Scientist: The target is a bacterial transcriptional regulator, possibly just one domain of it. The site is largely helical, with nonpolar side chains lying among charged ones. How does an antibody Fv cover the greasy parts without burying a charge that has no partner?

The target sequence is: MPHRKVTAIIRSDALEKVESRLQEFGVRGISVSRVKGYGEYANFYARDWLTSHARIEIFTAAEHAEQIVAAIIDAAHVGQAGDGIVAILPVEKLYRIRSRAEAFAGEI

The starting Fv is: VH: QVQLVQSGAEVRKPGASVKVSCKASGDSFSSYLFSWVRQAPGQGLEWMGSIYQVIRYAAYAQKFQGRVTITADESTSTAYMELSSLRSEDTAIYYCARFPLSLNKFDSWGKGTLVTVSS VL: DIQMTQSPSTLSASIGDRVTITCRASEGITNNLAWYQQKPGKAPKLLIYKASNLDSGAPSRFSGSGSGTDFTLTISSLQPDDFATYYCQQMYLMYFTFGGGTKLEIK

Modelled complex:
């Protein structure tokens, strides 16, 4: 499988630093969305007890996935509950919409 | 101030293995990627591989896949490179170098370890 | 692995000359390229990182340019201390490949 998807859920306040780090390393294609969730230290007594996090999704070549994980962890880590998670998922097939063709590992 | 202290020169026969060490003094070991780069006499620099111990991940140059193993020991702040099935062409100076991910550059190099492979 | 083609392999120049060394990557690496100076018996010394950023330990006469696949190291006015071998290194997504080197000989 030549492609992977790296997906991360990080604190919203870490997003700018993580984005900058990924850009510096040459990662160009990322998707970011706002999510709400809870984890280790959710405040169930607050009116809006779900905490805001950022979700990052990156399609990449298989040989680059761990380097991207390293970059995300290094940029987002503070050592506290709620720092987030990052996972690598297999990608069975990847297509580019513009070319209407399957992507190679070297294309991304 | 970070210093990378490498193990001493090694002499090996063809077919043997060698393991070179690189001890980092100073800052936290686990926050950095460590790379191994070699240089044969009169030749250029050649990246062999790297380790990022935070996620227990090592990456290797294709040329060295299957012959090189890069490991680390956080308790001693030491990175290791082991090269197996040695040939005379593996005679080289082996450098370790540190790559802080926050800086996106190699900020420190060891002085090198000479490995000589001769019959 | 990304291949790095460095040229020229040997360069002779006089003190005061403007010197240019080039590297070409086999695929786009954005600005993830470094330049090193190496003197005999010594570890490489970083000059330029991220294609154009001068390292704090490097003289201001060194500059780097380029992005994508084509990169250039320039020495604006060659000094006697600049006799050395120079290497480019791509570092795209923390895979590293060196160019073949340029030996700079001072006339």

Colleague: That depends on which side chains its loops bring to each patch. Every structure and binding outcome here is a prediction from a modeled interface, not a measurement. Numbering runs sequentially along each chain, and each round is compared with the template, the best design so far.

Scientist: How does binding shift, if at all, with heavy-chain L101F/S102E and light-chain Y92M?

Colleague: It is predicted to shift downward. In CDR-H3, F101 gains target R21 but loses A70, and heavy-chain N104 comes off target F25. E102 puts an acid near target D74, while M92 in CDR-L3 lacks tyrosine's hydrogen bond to the target G26 backbone. Any of these could contribute.

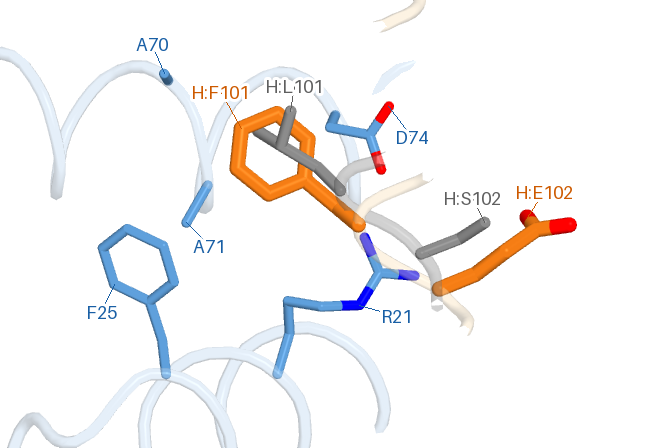
Heavy-chain L101F/S102E near target R21, F25 and D74, with old side chains gray, new ones orange and target residues blue. In every panel, a dashed line is a polar contact in that particular model; the text goes by what most predictions agree on, which may be fewer bonds.

Scientist: Following light-chain Y95G, how does the binder compare with the template?

Colleague: It is predicted to bind far worse, with no reliable pose. Y95 packs against target E63, H64 and Q67 and hydrogen-bonds to the E63 backbone. Glycine removes the side chain and adds flexibility, which may unsettle CDR-L3.

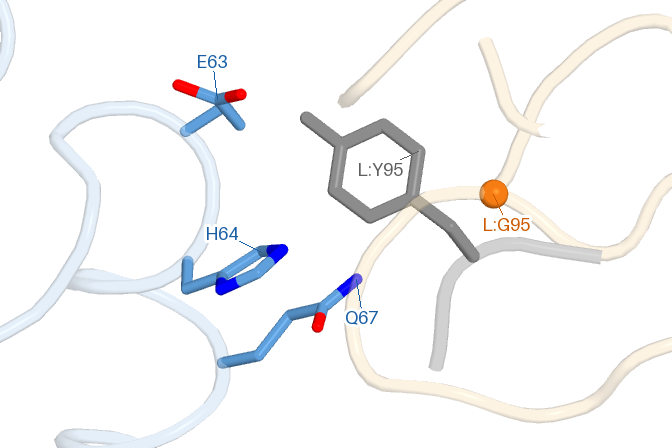
Light-chain Y95G beside target E63, H64 and Q67.

Scientist: Does heavy-chain Y52L/Y57H/L101I gain or lose affinity?

Colleague: It loses a great deal of predicted affinity, and its placement becomes uncertain. In the template, the CDR-H2 tyrosines rest on target E66, Q67 and A70, while L101 covers F25, A70 and D74. All three change shape together, so none can be singled out.

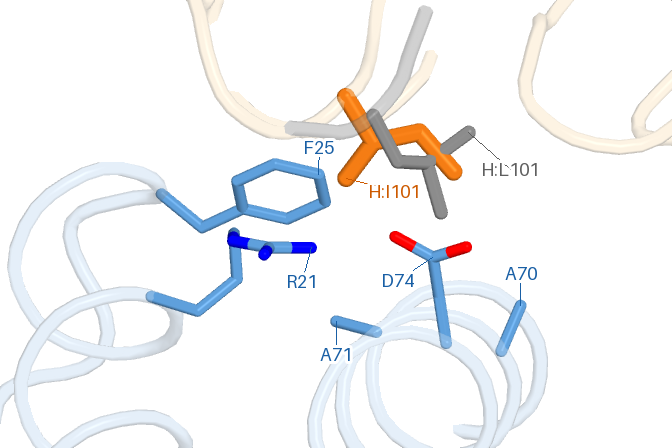
Heavy-chain L101I with target R21, F25, A70 and D74.

Scientist: If the binder carried heavy-chain S102F, would binding get stronger?

Colleague: No, it is expected to weaken. Like serine, the ring only grazes target R21 and D74, so its bulk buys little. Heavy-chain Y57 gains a hydrogen bond to target Q67 and light-chain K50 packs on target E24, but light-chain N32 loses its bond to the E24 backbone.

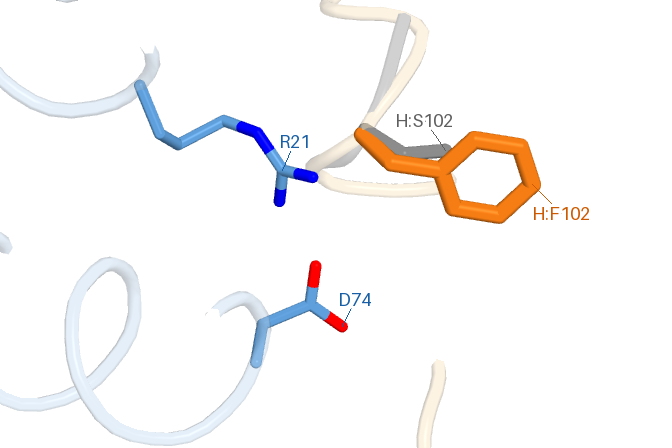
Heavy-chain S102F near target R21 and D74.

Scientist: Does heavy-chain Y52A/S102Q cost us anything?

Colleague: Yes, much of the predicted binding is lost, and no dependable pose emerges. Alanine removes the ring that lies on target A70. That seems the likelier cause, since S102 hardly meets the target, but the substitutions aren't separated.

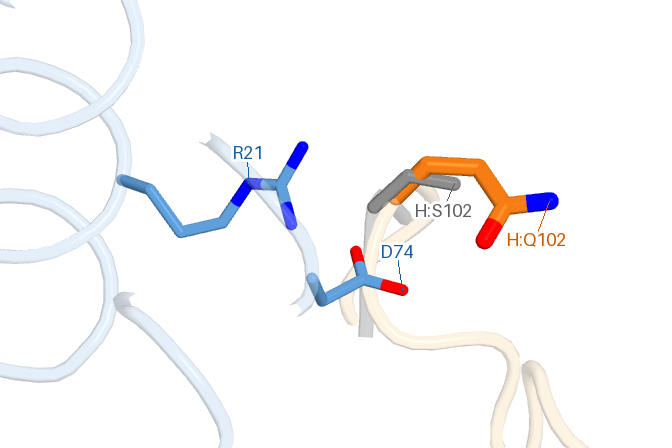
Heavy-chain S102Q, overlaid on the earlier design's pose, near target R21 and D74.

Scientist: Which way does binding shift with light-chain Y92M/L93I?

Colleague: Sharply downward in the prediction, with no settled pose. L93 packs on target F25 and H64 and makes a backbone-to-backbone hydrogen bond with F25. Isoleucine branches next to the backbone and might disturb that pairing, while M92 again removes the hydroxyl that reaches target G26.

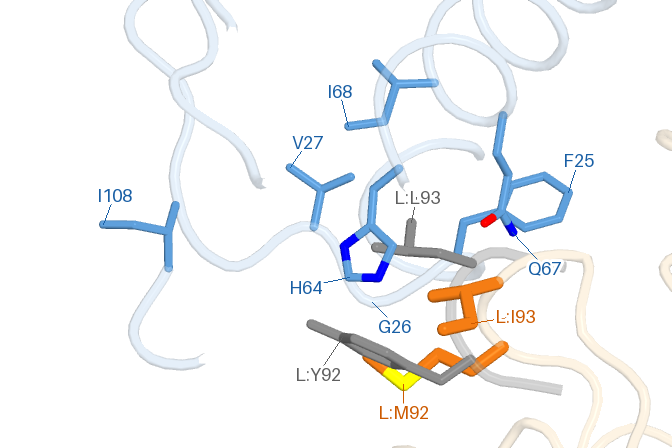
Light-chain Y92M/L93I near target F25, G26 and H64.

Scientist: How does light-chain Y95M compare with the template?

Colleague: It is predicted to bind better and becomes the template. Methionine gives up tyrosine's contacts with target E63 and H64 and just brushes Q67, so contacts don't explain the gain. Given the glycine result, the loop may need a substantial side chain here, though not necessarily a ring.

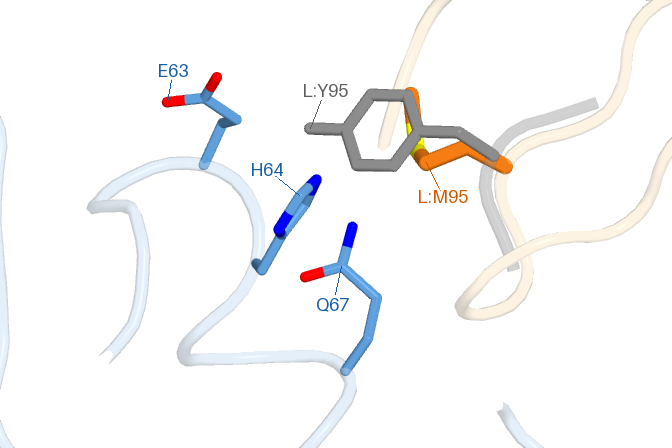
Light-chain Y95M beside target E63, H64 and Q67.

Scientist: Is affinity gained or lost with light-chain T30D/M94S?

Colleague: Predicted affinity falls steeply, and the pose is unresolved. M94 lies against target F25 and Q67, and serine is too short and polar to replace that packing. D30 also adds charge to CDR-L1, where threonine only skims target G26, so the blame may be shared.

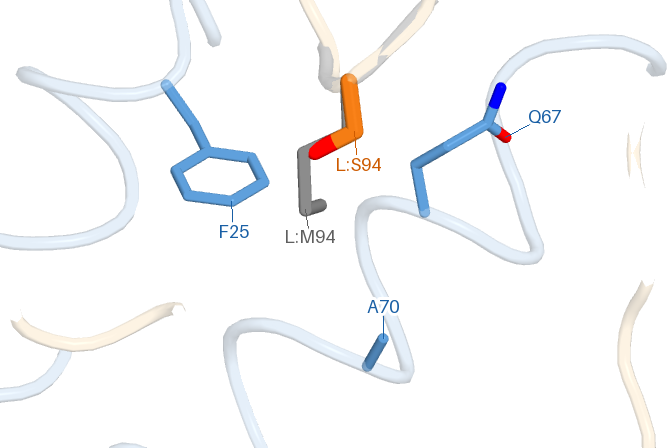
Light-chain M94S with target F25, Q67 and A70.

Scientist: Would heavy-chain S102K/N104Q with light-chain Y92F strengthen binding?

Colleague: No, it is expected to weaken greatly, leaving no trustworthy pose. K102 brings positive charge near target R21, Q104 lengthens a residue that packs on target F25, and F92 cannot hydrogen-bond to target G26. Their effects can't be untangled.

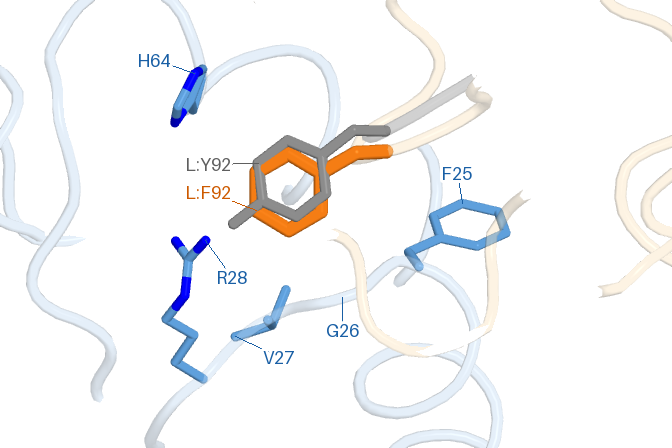
Light-chain Y92F near target F25, G26, R28 and H64.

Scientist: Is there a cost to heavy-chain Y52K with light-chain T30Y?

Colleague: Yes, a large predicted loss, with the binder's position in doubt. Lysine replaces the ring on target A70 with a flexible, charged chain, and Y30 adds bulk near target G26. Each Y52 replacement fares badly, though always alongside other substitutions.

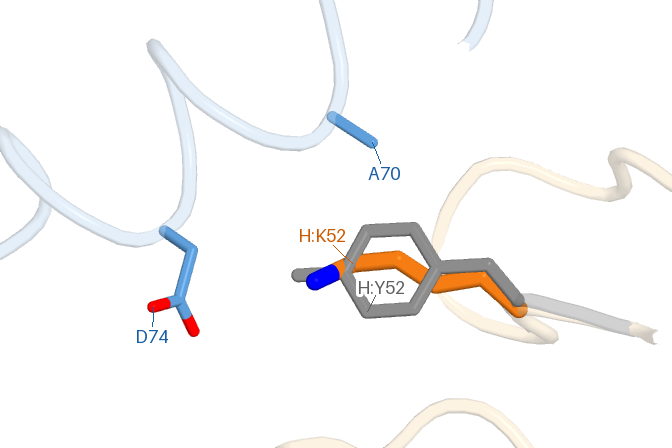
Heavy-chain Y52K, overlaid on the earlier design's pose, near target A70 and D74.

Scientist: What shift comes with heavy-chain I55V/Y57T?

Colleague: Binding is predicted to shift upward, and this becomes the template. V55 keeps isoleucine's packing on target V69 and A70, while T57 holds E66 but releases Q67. Heavy-chain Y52 moves from target A70 to Q67, and heavy-chain V54 now reaches A70 and I73. The smaller side chains may let CDR-H2 sit closer to the helix.

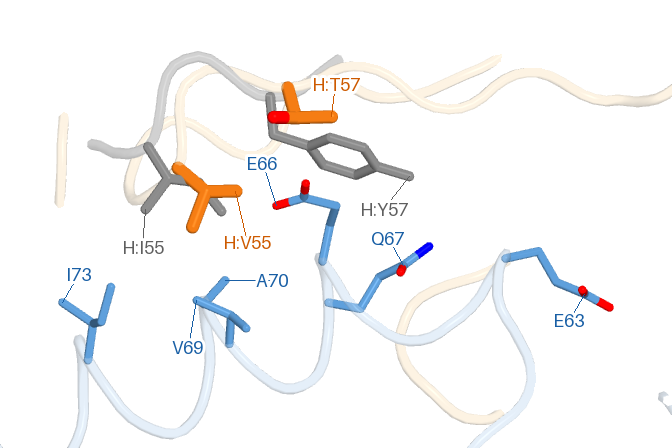
Heavy-chain I55V/Y57T along target E66, Q67, V69, A70 and I73.

Scientist: Following heavy-chain V54N and light-chain Y92F, how does the binder compare?

Colleague: It is predicted to bind far worse. N54 gives up valine's packing on target A70 and I73 and finds no stable partner. F92 still packs on target G26 but loses tyrosine's hydrogen bonds to G26 and R28. Heavy-chain V55 and L101 also lose some packing.

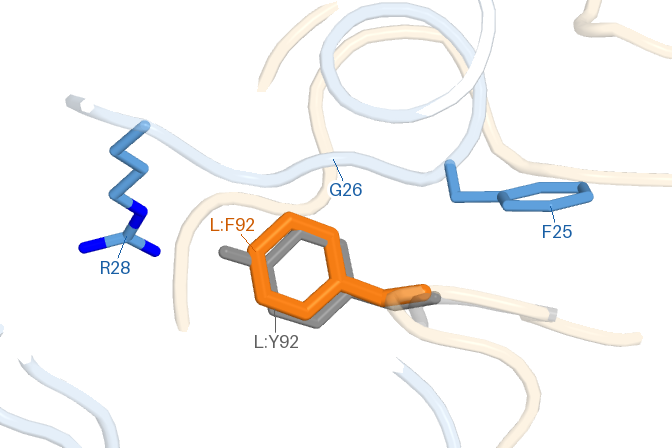
Light-chain Y92F with target F25, G26 and R28.

Scientist: Does heavy-chain V54N with light-chain M91K/Y92F gain or lose affinity?

Colleague: It gains predicted affinity, and all three substitutions enter the template. N54 now hydrogen-bonds to target D74, and F92 packs on target G26 and H64. Heavy-chain Y52 bonds to target R21 and packs on F25 and A70.

Only M91K separates this from the previous round, so it makes the difference in this background. Yet K91 merely grazes target E24 and F25, where methionine has no steady contact. Perhaps its charge, near acidic E24, helps reseat the Fv.

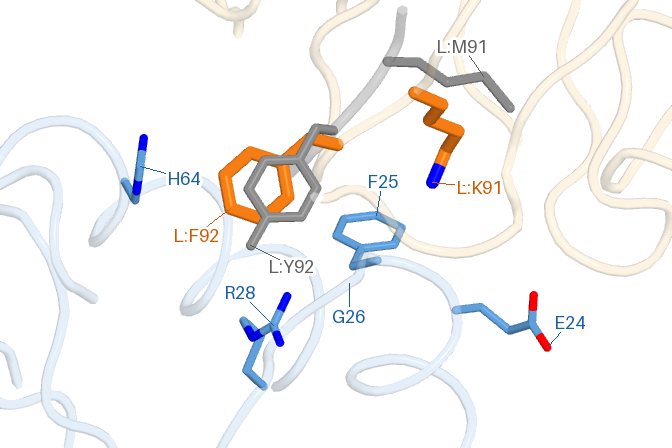
Light-chain M91K/Y92F near target E24, F25, G26 and H64.

Scientist: With heavy-chain S31T, would binding get stronger?

Colleague: No, the prediction is weaker binding. S31 in CDR-H1 hydrogen-bonds to target D74, which threonine barely reaches. Target E24 also loses its hydrogen bonds with heavy-chain N104 and light-chain N32 and its salt bridge with light-chain K50. The extra methyl may nudge the whole interface.

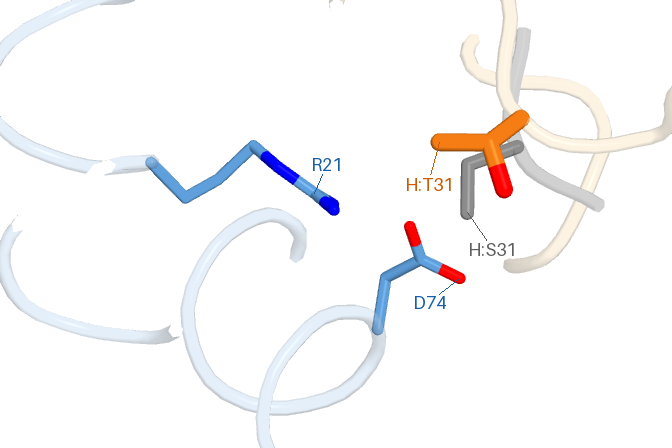
Heavy-chain S31T beside target R21 and D74.

Scientist: Does heavy-chain P100L/N104Q cost us anything?

Colleague: No cost is predicted; binding holds about level, and the template stays. Neither proline nor leucine at 100 steadily touches the target. Q104 trades asparagine's hydrogen bond to target E24 for packing on it, apparently an even exchange.

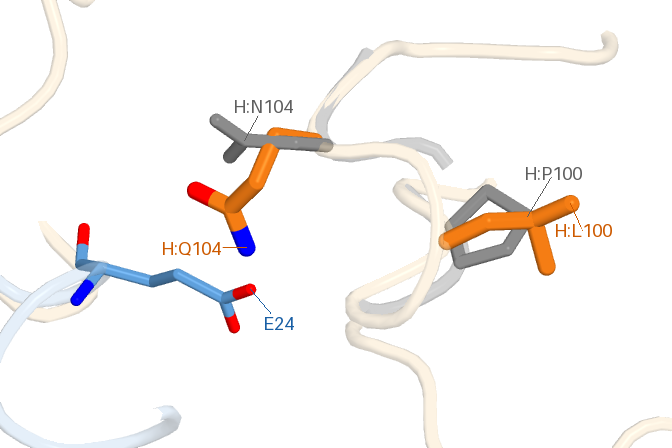
Heavy-chain P100L/N104Q near target E24.

Scientist: How does binding shift with heavy-chain L101Q and light-chain N32D?

Colleague: Far downward, by prediction. Polar Q101 keeps target R21 but loses leucine's packing on F25. D32 cannot donate asparagine's hydrogen bond to the target E24 backbone, and it sets one acid near another. Heavy-chain Y52 also loses its bonds to target R21 and D74. Either substitution could be responsible.

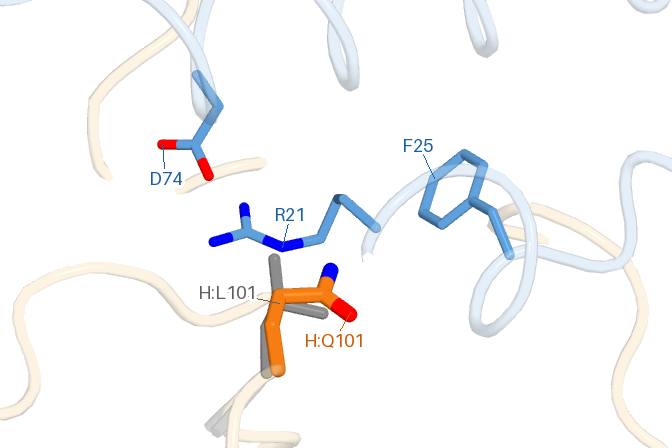
Heavy-chain L101Q with target R21, F25 and D74.

Scientist: How does heavy-chain S31T/N104Q compare with the template?

Colleague: It is predicted to bind worse. Here T31 keeps the bond to target D74 and packs on R21, while Q104 bonds to the target E24 backbone. But heavy-chain L101 leaves R21, and light-chain N32 and K50 both lose their bonds to E24, which may outweigh the gains.

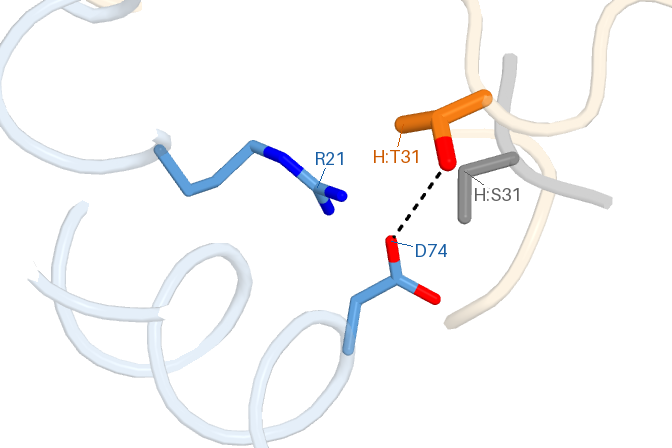
Heavy-chain S31T near target R21 and D74.

Scientist: Does heavy-chain S31T/S102K gain or lose affinity?

Colleague: It loses predicted affinity. T31 again bonds to target D74, and K102 only skims target E24. New contacts, including a salt bridge from light-chain E27 to target R28, come as heavy-chain N104 and light-chain N32 lose their bonds to E24. Every T31 variant loses that N32 bond, so disruption around E24 fits better than a problem at D74.

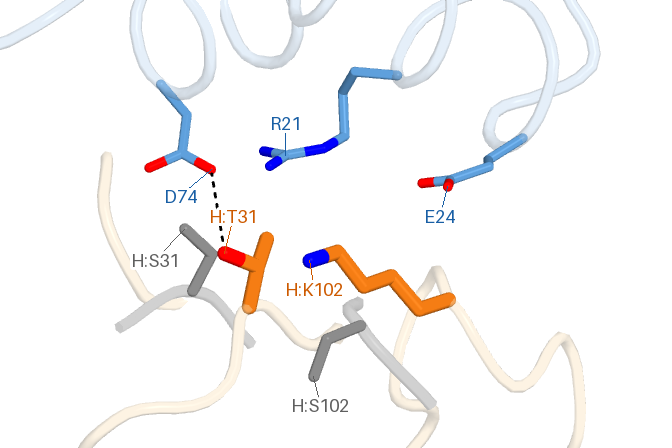
Heavy-chain S31T/S102K near target R21, E24 and D74.

Scientist: Which design comes out best overall?

Colleague: The one carrying heavy-chain V54N/I55V/Y57T and light-chain M91K/Y92F/Y95M. It is predicted to bind far better than the start, with a confidently modeled interface.

Its sequence is: VH: QVQLVQSGAEVRKPGASVKVSCKASGDSFSSYLFSWVRQAPGQGLEWMGSIYQNVRTAAYAQKFQGRVTITADESTSTAYMELSSLRSEDTAIYYCARFPLSLNKFDSWGKGTLVTVSS VL: DIQMTQSPSTLSASIGDRVTITCRASEGITNNLAWYQQKPGKAPKLLIYKASNLDSGAPSRFSGSGSGTDFTLTISSLQPDDFATYYCQQKFLMMFTFGGGTKLEIK

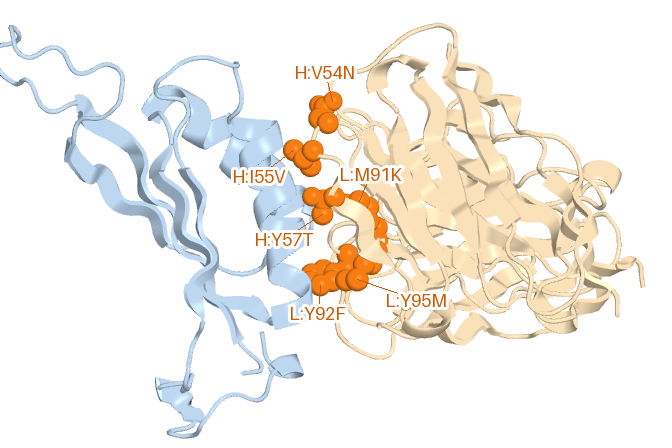
The final complex, with the target pale blue, the binder pale orange and the side chains that differ from the start as orange spheres.

Scientist: So what does this target want from a binder?

Colleague: The predictions favor nonpolar cover for target F25, supplied by heavy-chain Y52 and L101 and light-chain L93 and M94, with L93 also pairing backbone to backbone. Along the target helix from E66 to I73, they favor compact residues such as heavy-chain V55 and T57, and methionine suits light-chain 95 beside target Q67.

The charges need partners. Target D74 takes hydrogen bonds from heavy-chain S31, Y52 and N54, and Y52 also bonds to target R21. Target E24 pairs with heavy-chain N104 and light-chain N32 and K50. Heavy-chain N54 and light-chain F92 are favored together only with light-chain K91.

The predictions disfavor glycine at light-chain 95, threonine at heavy-chain 31 and phenylalanine at heavy-chain 102. Less certainly, because those substitutions come in groups, they argue against replacing heavy-chain Y52, making the residues over target F25 polar, or placing an acid beside target E24.